# A minibinder against the CFA/I fimbrial subunit B

The surface that this binder covered on CFA/I fimbrial subunit B, from Escherichia coli, was a patchwork of strands, loops and a short piece of helix. A methionine and a few alanines offered some nonpolar surface. Much of the rest was polar, with glutamines, scattered charges and loops rich in glycine and serine, whose backbone was available for hydrogen bonding.

Target sequence: VEKNITVTASVDPVIDLLQADGNALPSAVKLAYSPASKTFESYRVMTQVHTNDATKKVIVKLADTPQLTDVLNSTVQMPISVSWGGQVLSTTAKEFEAAALGYSASGVNGVSSSQELVISAAPKTAGTAPTAGNYSGVVSLVMTLGS

The binder was a helical miniprotein of 82 residues, starting from this sequence: SERMIRRALEYLLREFRKEARRVRTLREGRRLQARYAELFNRAVIMILNGGGELSEDQLVIRGRAMREFDDEMAEVIERVLQ

The predicted pose of the binder on its target:
């Protein structure tokens, strides 16, 4: 008599974004204001994608349009700009082909080449100085594996 | 443009090697690598289109260049810490 036993296994796709030094991204950043230039300094950090499938696209978007909002006056807002991997991000998904991510060549465990994350803010009207105040906002970056 | 990227890579690796000689720990090495990756990334973007948003083809060129630079830096740190 012959017995057939089907054996199955599943490995979920994994993707994470870390600083290039191996640390997690900070949960909070502060954009330093320069009174002399009347602008905010951008937050910049080099990052790497970690994945268990380096053959797939990486799909990146913002969950919401980010804004700095005065904590005492919700009508005072300015847009937050986010770029990653050389592309300006929005709520519209951007696709990054595996070739653009520069994964390691041999049997890739899925660590991309360094990709810059830039977070910046400025008043919507160009040349306008920000209104004095304390501002807060959230950047919700969504990164998934595609096909 | 590839010639200019090659020149930037060679220059920044040379500077990286000088500073890497003082690296004593893996954490120090990774921190230095991150700093030089930022410098090289900015140089490549400037060379490709003057600092603006890159096309899909330019993103591939940058991805390859960044991979090579990251690998070269990792090799230097590995030798220093042996």
């Amino acid at each position: 008599v012959e017995k057939n036993i089907t054996v199955t296994a599943s490995v979920d796709p994994v993707i994470d974004l870390l600083q290039a030094d191996g640390n997690a991204l900070p949960s909070a950043v502060k954009l330093a204001y320069s009174p002399a230039s009347k602008t905010f300094e951008s937050y910049r950090v080099m990052t790497q994608v970690h994945t268990n499938d380096a053959t797939k696209k990486v799909i990146v978007k913002l969950a919401d349009t980010p804004q700095l909002t005065d904590v005492l006056n919700s009508t005072v807002q300015m847009p937050i700009s986010v770029s990653w991997g050389g592309q300006v991000l929005s709520t519209t998904a951007k696709e990054f082909e595996a070739a653009a991510l520069g994964y390691s060549a041999s049997g890739v465990n899925g660590v991309s080449s360094s990709q810059e994350l830039v977070i910046s803010a400025a008043p919507k009207t160009a040349g306008t100085a920000p209104t004095a105040g304390n501002y807060s906002g959230v950047v919700s970056l969504v990164m998934t594996l595609g096909s | 443009s590839e010639r200019m990227i090659r020149r930037a890579l060679e220059y920044l690796l040379r500077e990286f090697r000088k500073e890497a000689r003082r690296v004593r720990t893996l954490r120090e090495g990774r921190r230095l690598q991150a700093r030089y990756a930022e410098l090289f990334n900015r140089a490549v973007i400037m060379i490709l289109n003057g600092g603006g948003e890159l096309s899909e083809d330019q993103l591939v060129i940058r991805g390859r260049a960044m991979r090579e630079f990251d690998d070269e830096m990792a090799e230097v740190i590995e030798r220093v810490l042996q």

The binder's second helix lay against target Asp21, Met46 and Glu116, and the loop after it reached target Gln87, Val88 and Lys94. Its third helix ran from target Gln87 and Phe96, past Ala99 and Ala100, to the loops bearing Gly102 and Ser114.

Every structure and every effect on binding described here came from computation, and none was measured in an experiment. Each variant was made by mutating the best design so far and was then compared with it.

## The third helix and its neighbours

The first variant combined L59R and D70E, and was predicted to diminish binding greatly. In the starting design, binder Leu59 rested against target Gln87 and Phe96, while binder Asp70, farther along the third helix, hydrogen bonded to the side chain and backbone of target Ser114. The variant could not be placed reliably on the target, so its new contacts were unknown and neither mutation could be singled out.

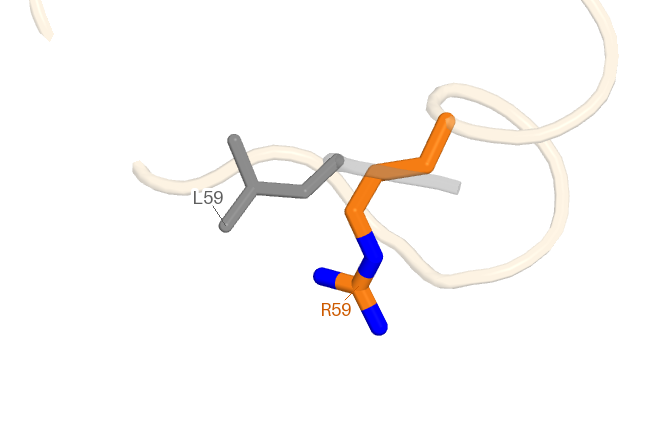
L59R with the old binder laid onto the new pose, the old side chain in gray and the new in orange; target residues, blue in other close-ups, are too distant to be drawn. Only one of the repeated predictions is pictured each time, with dashes for its possible hydrogen bonds; the description keeps to bonds found in a majority of the models.

E38V, L59Y and R62H together were strongly disfavored by the calculation. Binder Glu38 had lain against target Met46, close to the like charge of Glu116, and binder Arg62 had hydrogen bonded to target Gln115 and the backbone of Gly85. With the binder's Leu59 also replaced and no dependable pose to inspect, the cause remained open.

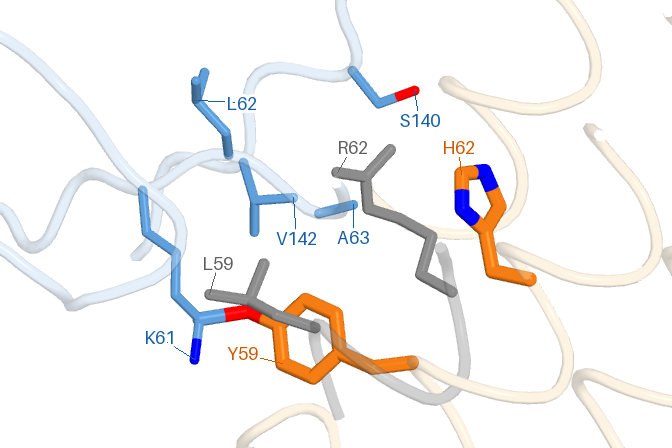
L59Y and R62H, with the old binder laid onto the new pose, and target Lys61, Leu62, Ala63, Ser140 and Val142.

With E10L and L59R, the modelled interface deteriorated sharply, and no trustworthy pose emerged. Binder Glu10, on the first helix, had made no lasting contact with the target. Suspicion therefore fell on the long, charged arginine replacing a leucine beside target Phe96, although an effect of E10L on the binder's own fold could not be excluded.

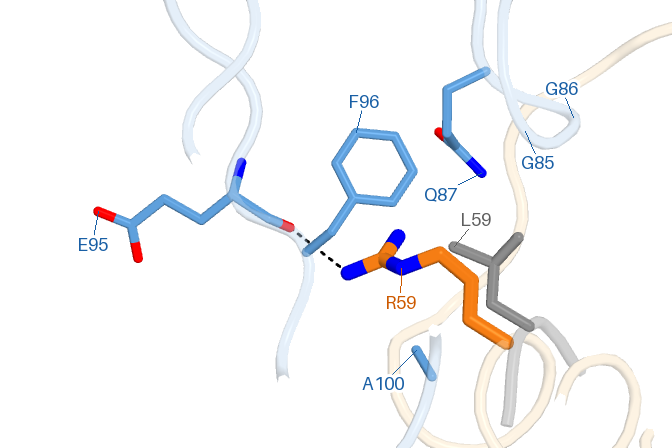
L59R with target Gly85, Gly86, Gln87, Glu95, Phe96 and Ala100.

The combination of A37I, L54T and R62Y was predicted to be very damaging. Binder Ala37 had only grazed target Met46 and Ser114, and the backbone of binder Leu54 had hydrogen bonded to target Gln87. Isoleucine may have crowded the first site, or tyrosine may have fitted poorly near target Gly85, but the pose was too uncertain to tell.

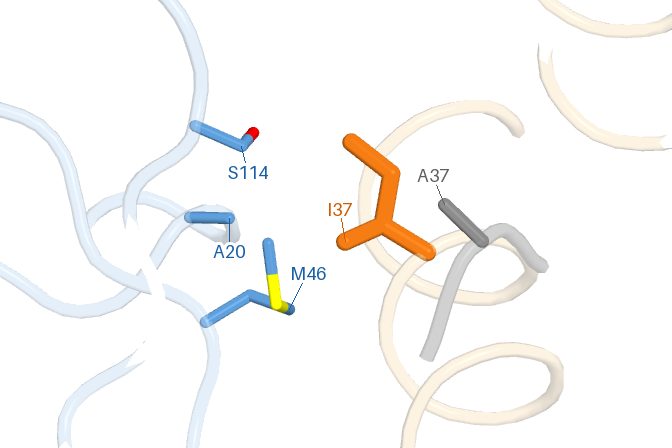
A37I, with the old binder laid onto the new pose, and target Ala20, Met46 and Ser114.

G63Q alone was predicted to diminish binding severely. Binder Gly63 had sat in light contact with target Ala99, Ala100, Gly102 and Ser113. Having no side chain, glycine lets a helix approach another surface very closely. The variant had no reliable pose, and a reasonable inference was that glutamine found no room there.

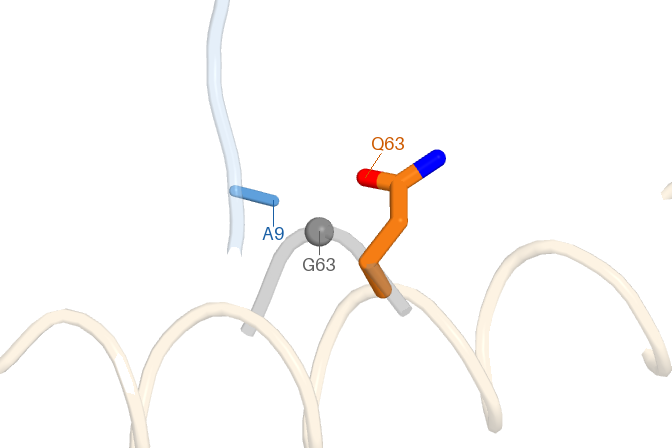
G63Q, with the old binder laid onto the new pose, and target Ala9.

The calculation strongly disfavored the single mutation L59S. Serine is small and polar, and could hardly reproduce the packing of leucine against target Gln87 and Phe96. No convincing placement was found, suggesting that the starting design depended on that packing.

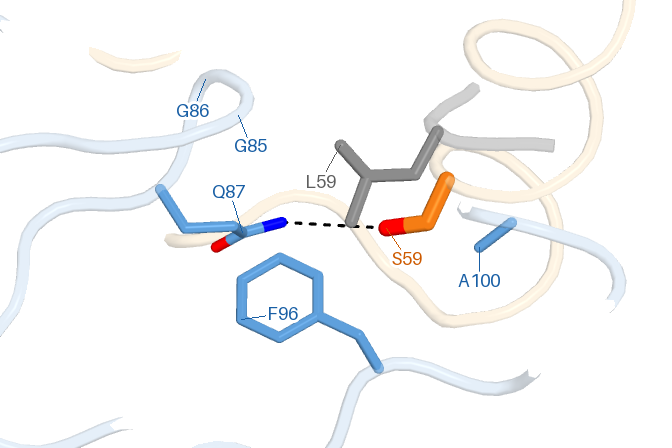
L59S with target Gly85, Gly86, Gln87, Phe96 and Ala100.

D70L, also made alone, was predicted to be highly damaging. Leucine resembles aspartate in shape, but its side chain cannot accept hydrogen bonds. Loss of the bonds to target Ser114 was the likely reason that the binder no longer settled into a clear position.

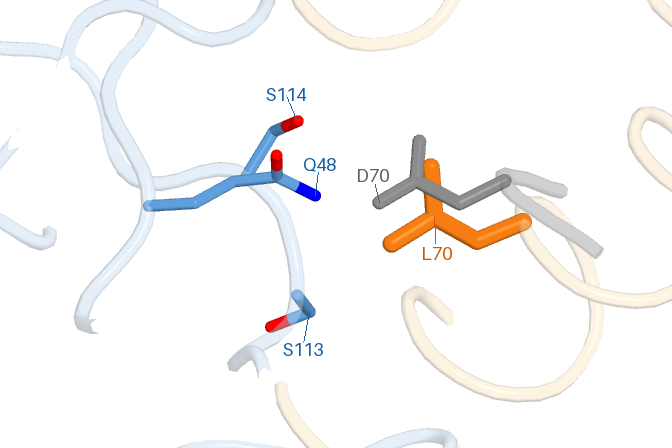
D70L with target Gln48, Ser113 and Ser114.

When E38W, R67M and D70L came together, the modelled interface deteriorated badly and the pose was unreliable. Binder Arg67 had hydrogen bonded to the backbone of target Gly102, Val111 and Ser112, while lying against Tyr103, Ser104 and Ser113. Methionine cannot donate such bonds. However, D70L had been very damaging by itself, so the cost of the other mutations could not be read from this variant.

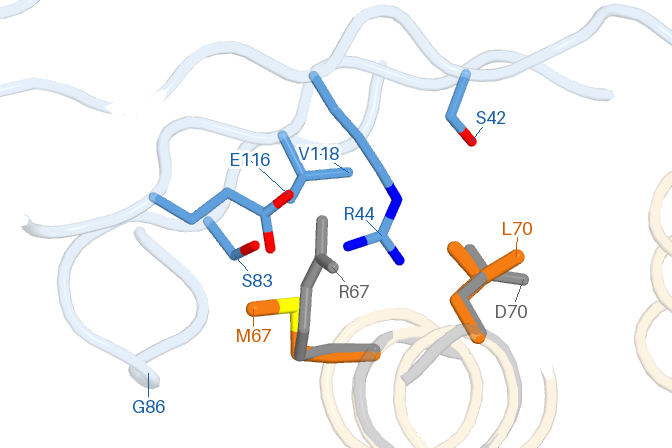
R67M and D70L, with the old binder laid onto the new pose, and target Ser42, Arg44, Ser83, Gly86, Glu116 and Val118.

A variant carrying R42E, E53L and D70S was predicted to diminish binding greatly. Binder Arg42 had been near target Arg44, so reversing its charge could in principle have relieved repulsion. But binder Glu53 had touched target Gln87, hydrogen bonded to the backbone of Val88 and formed a salt bridge with Lys94. Removing its carboxylate and that of binder Asp70 may have outweighed any benefit, though no firm pose was available to check.

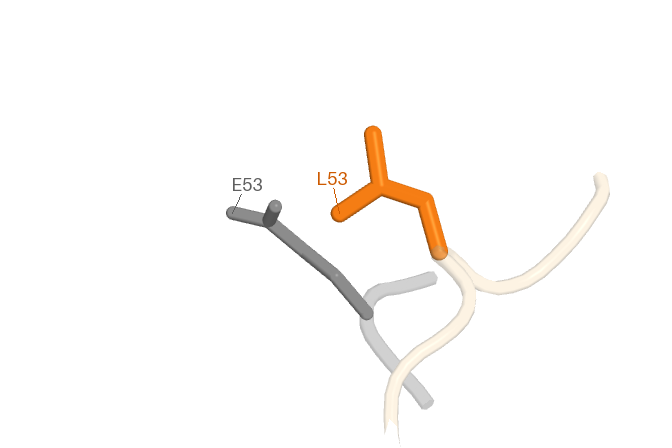
E53L, with the old binder laid onto the new pose and no target residue near enough to be drawn.

L59Q was heavily disfavored by the calculation and left the binder's placement in doubt. Glutamine is nearer to leucine in size than serine is, but it ends in a polar amide. In the starting design, size alone apparently did not replace a nonpolar contact with target Phe96.

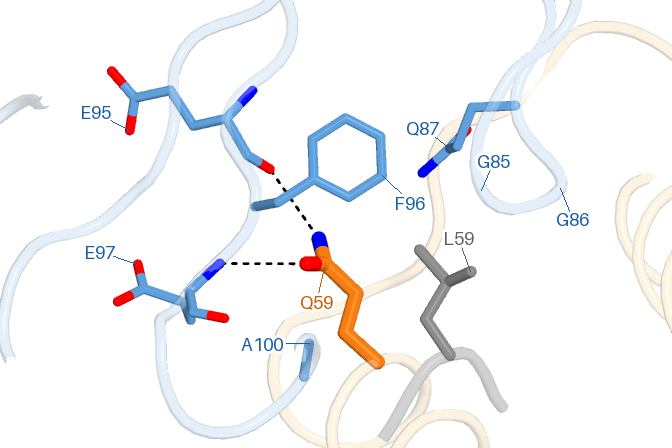
L59Q with target Gly85, Gly86, Gln87, Glu95, Phe96, Glu97 and Ala100.

With D70K, the modelled interface deteriorated drastically, again without a dependable pose. Lysine is longer than aspartate, oppositely charged, and a hydrogen bond donor. Taken with D70L, this suggested that target Ser114 was best met by a short acceptor.

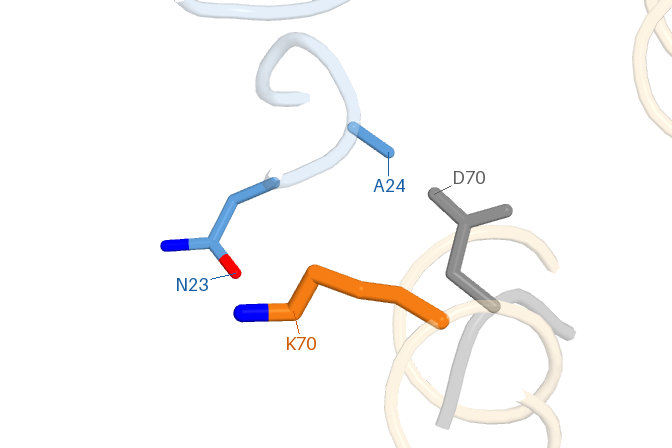
D70K, with the old binder laid onto the new pose, and target Asn23 and Ala24.

## Around target Met46, Gln115 and Glu116

A34Q was predicted to be tolerated, leaving binding about the same. Binder Ala34 had only brushed target Ala20 and Met46, whereas the glutamine packed against Met46. Elsewhere, binder Glu38 and Arg42 were no longer close to the like charges of target Glu116 and Arg44, but binder Glu53 lost its salt bridge to target Lys94. Gains and losses may have cancelled. The mutation was not kept, and the starting design remained the best design so far.

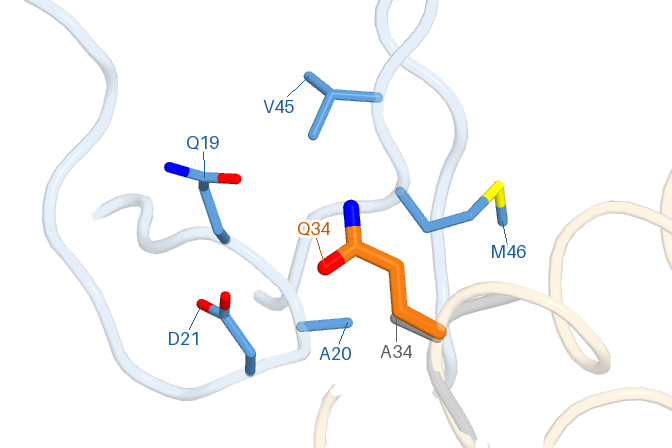
A34Q with target Gln19, Ala20, Asp21, Val45 and Met46.

Q33M and R62H together were predicted to boost binding greatly, and both were carried forward. Binder position 33 had no steady contact with the target before or after. Binder His62 only lightly touched target Ser114 and Gln115, giving up the arginine's hydrogen bonds to target Gly85 and Gln115. These contacts did not explain the gain, and this variant alone could not divide the credit. R62H had earlier been part of a strongly disfavored variant, a reminder that a group's result need not apply to each member.

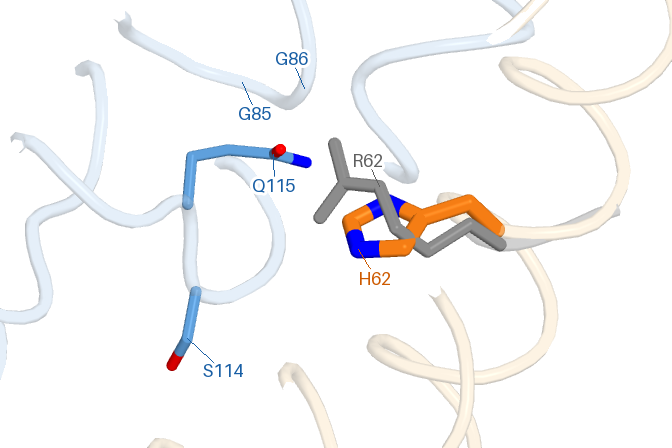
R62H with target Gly85, Gly86, Ser114 and Gln115.

On this new background, N41W with V60I was predicted to be severely damaging. Binder Asn41 had packed against target Met46 and hydrogen bonded to Glu116, and binder Val60 had rested on target Ala99. Both replacements added bulk at existing contacts, so crowding was plausible, but the variant gave no reliable pose in which to locate it.

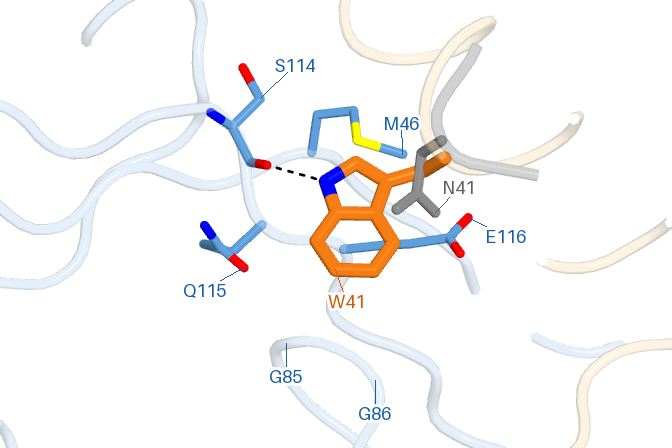
N41W with target Met46, Gly85, Gly86, Ser114, Gln115 and Glu116.

The pair N41S and E68A was disfavored by the calculation and was not kept. The shorter binder Ser41 scarcely reached target Met46 and Glu116, and the hydrogen bond to Glu116 disappeared. Binder position 68 had no steady target contact in either form. Elsewhere, binder Leu54 lost a backbone hydrogen bond with target Gly86. New contacts, from binder Arg27 to target Asn23 and from binder Arg42 to target Arg44 and Glu116, apparently did not compensate.

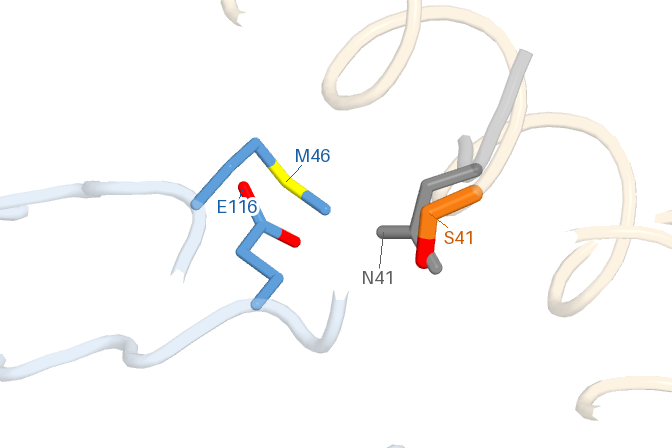
N41S with target Met46 and Glu116.

The reversion H62R was predicted to diminish binding sharply, so histidine stayed. Arginine regained its hydrogen bonds to target Gly85 and Gln115, but binder Glu53 lost its hold on target Val88, and binder Leu54 lost its backbone bond with target Gly86. Binder Glu56 also came near the like charge of target Glu97. Because binder Met33 was still present, this variant isolated the value of His62. Arginine seemingly made its own bonds at the expense of the neighbouring binder loop.

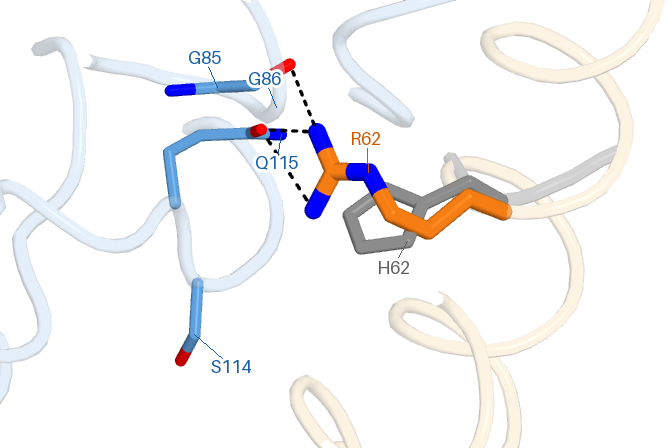
H62R with target Gly85, Gly86, Ser114 and Gln115.

With E38Q, N41S and E68A, the modelled interface improved slightly, and all three entered the best design so far. Binder Gln38 kept the packing on target Met46 and hydrogen bonded to target Glu116, where glutamate had presented a like charge. Binder Ser41 and Ala68 made no steady target contact. Since those two mutations had been disfavored without E38Q, the difference could be assigned to the glutamine. It probably both removed a repulsion and replaced the bond once made by binder Asn41.

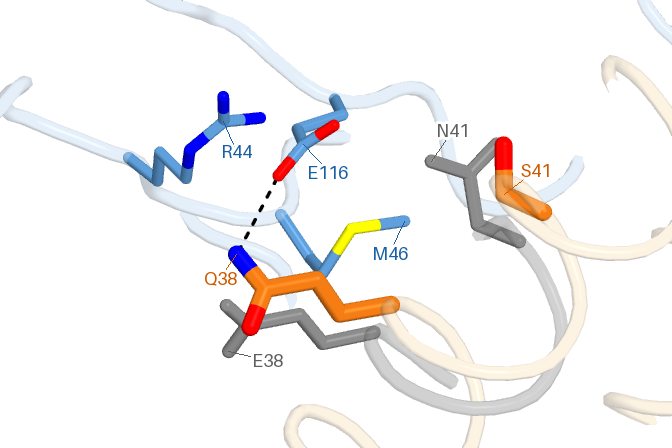
E38Q and N41S with target Arg44, Met46 and Glu116.

## From target Gln87 across to Ser114

L59S, made again on the current design, was predicted to be slightly advantageous and was carried forward. Binder Ser59 exchanged the leucine's packing on target Gln87 and Phe96 for a hydrogen bond to Gln87. Binder Leu54 lost its backbone bond to target Gln87 and gained packing against Gly86. The same mutation had been very damaging in the starting design. Perhaps the intervening changes had secured the binder enough to make the leucine dispensable, although no variant showed which change was responsible.

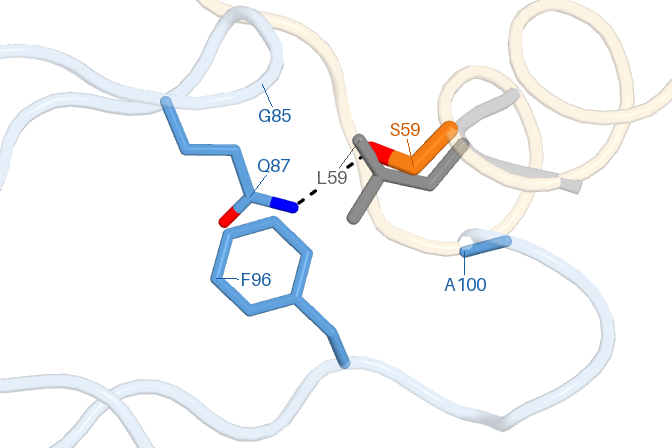
L59S with target Gly85, Gln87, Phe96 and Ala100.

R31H, H62N and D70H together were strongly disfavored by the calculation, and none was kept. Binder His31 packed against target Asp21, which the arginine had only grazed, and binder Asn62 gained a hydrogen bond to target Gln115. Binder His70, however, lost the bonds to target Ser114 and merely brushed Gln48. Binder Arg30 and Ala37 also lost their packing on target Asp21 and Met46, and binder Arg67 lost its bond to target Ser112. Losing the aspartate was a likely contributor, given the earlier single mutations, but its share was not isolated.

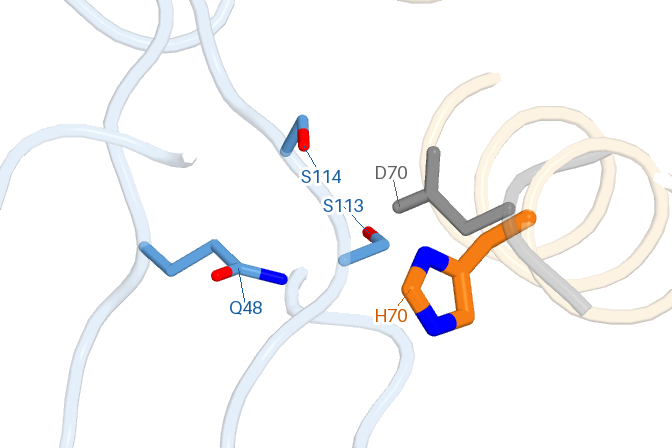
D70H with target Gln48, Ser113 and Ser114.

## The interface as a whole

The best design overall carried Q33M, E38Q, N41S, L59S, R62H and E68A. It was predicted to bind far better than the starting design, and its interface was modelled with confidence.

Final sequence: SERMIRRALEYLLREFRKEARRVRTLREGRRLMARYAQLFSRAVIMILNGGGELSEDQSVIHGRAMRAFDDEMAEVIERVLQ

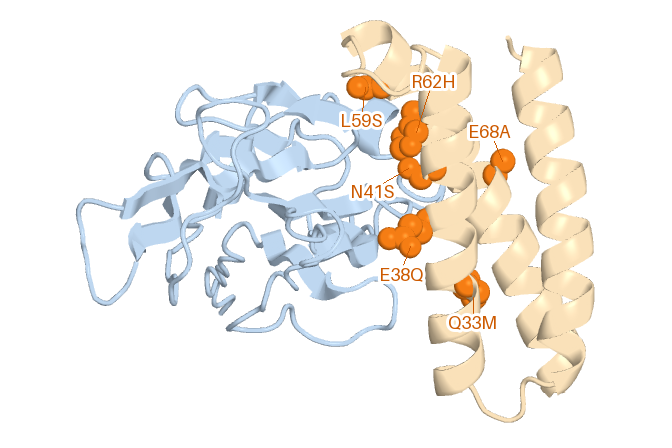
The whole final complex, with the target in pale blue, the binder in pale orange and the side chains that differ from the start as orange spheres.

On the binder's third helix, the predictions favored a close fit to the target's loops. That meant a short hydrogen bond acceptor, Asp70, facing target Ser114, and glycine at binder position 63, where there seemed to be little room. Binder Arg67 bonded to the target's backbone, binder Val60 covered target Ala99 and Ala100, and binder Met66 lay against target Ser114, although none of these was tested alone. At binder position 62, histidine was strongly favored over arginine despite touching the target less, possibly because it let binder Glu53 and Leu54 settle along target Gly86 to Val88.

On the second helix, the predictions favored packing against target Met46, supplied by binder Ala37 and Gln38, and a neutral hydrogen bond donor facing target Glu116. Binder position 59 depended on context: leucine was favored over serine and glutamine in the starting design, while a serine bonded to target Gln87 was slightly preferred later.

The predictions argued against replacing binder Asp70, enlarging binder Gly63, or leaving target Glu116 with a like charge nearby and no hydrogen bond partner. Less certainly, since the mutations came in groups, they argued against extra bulk at binder positions 37, 41 and 60. Overall, they favored side chains that met this target's polar groups without disturbing the backbone contacts around them.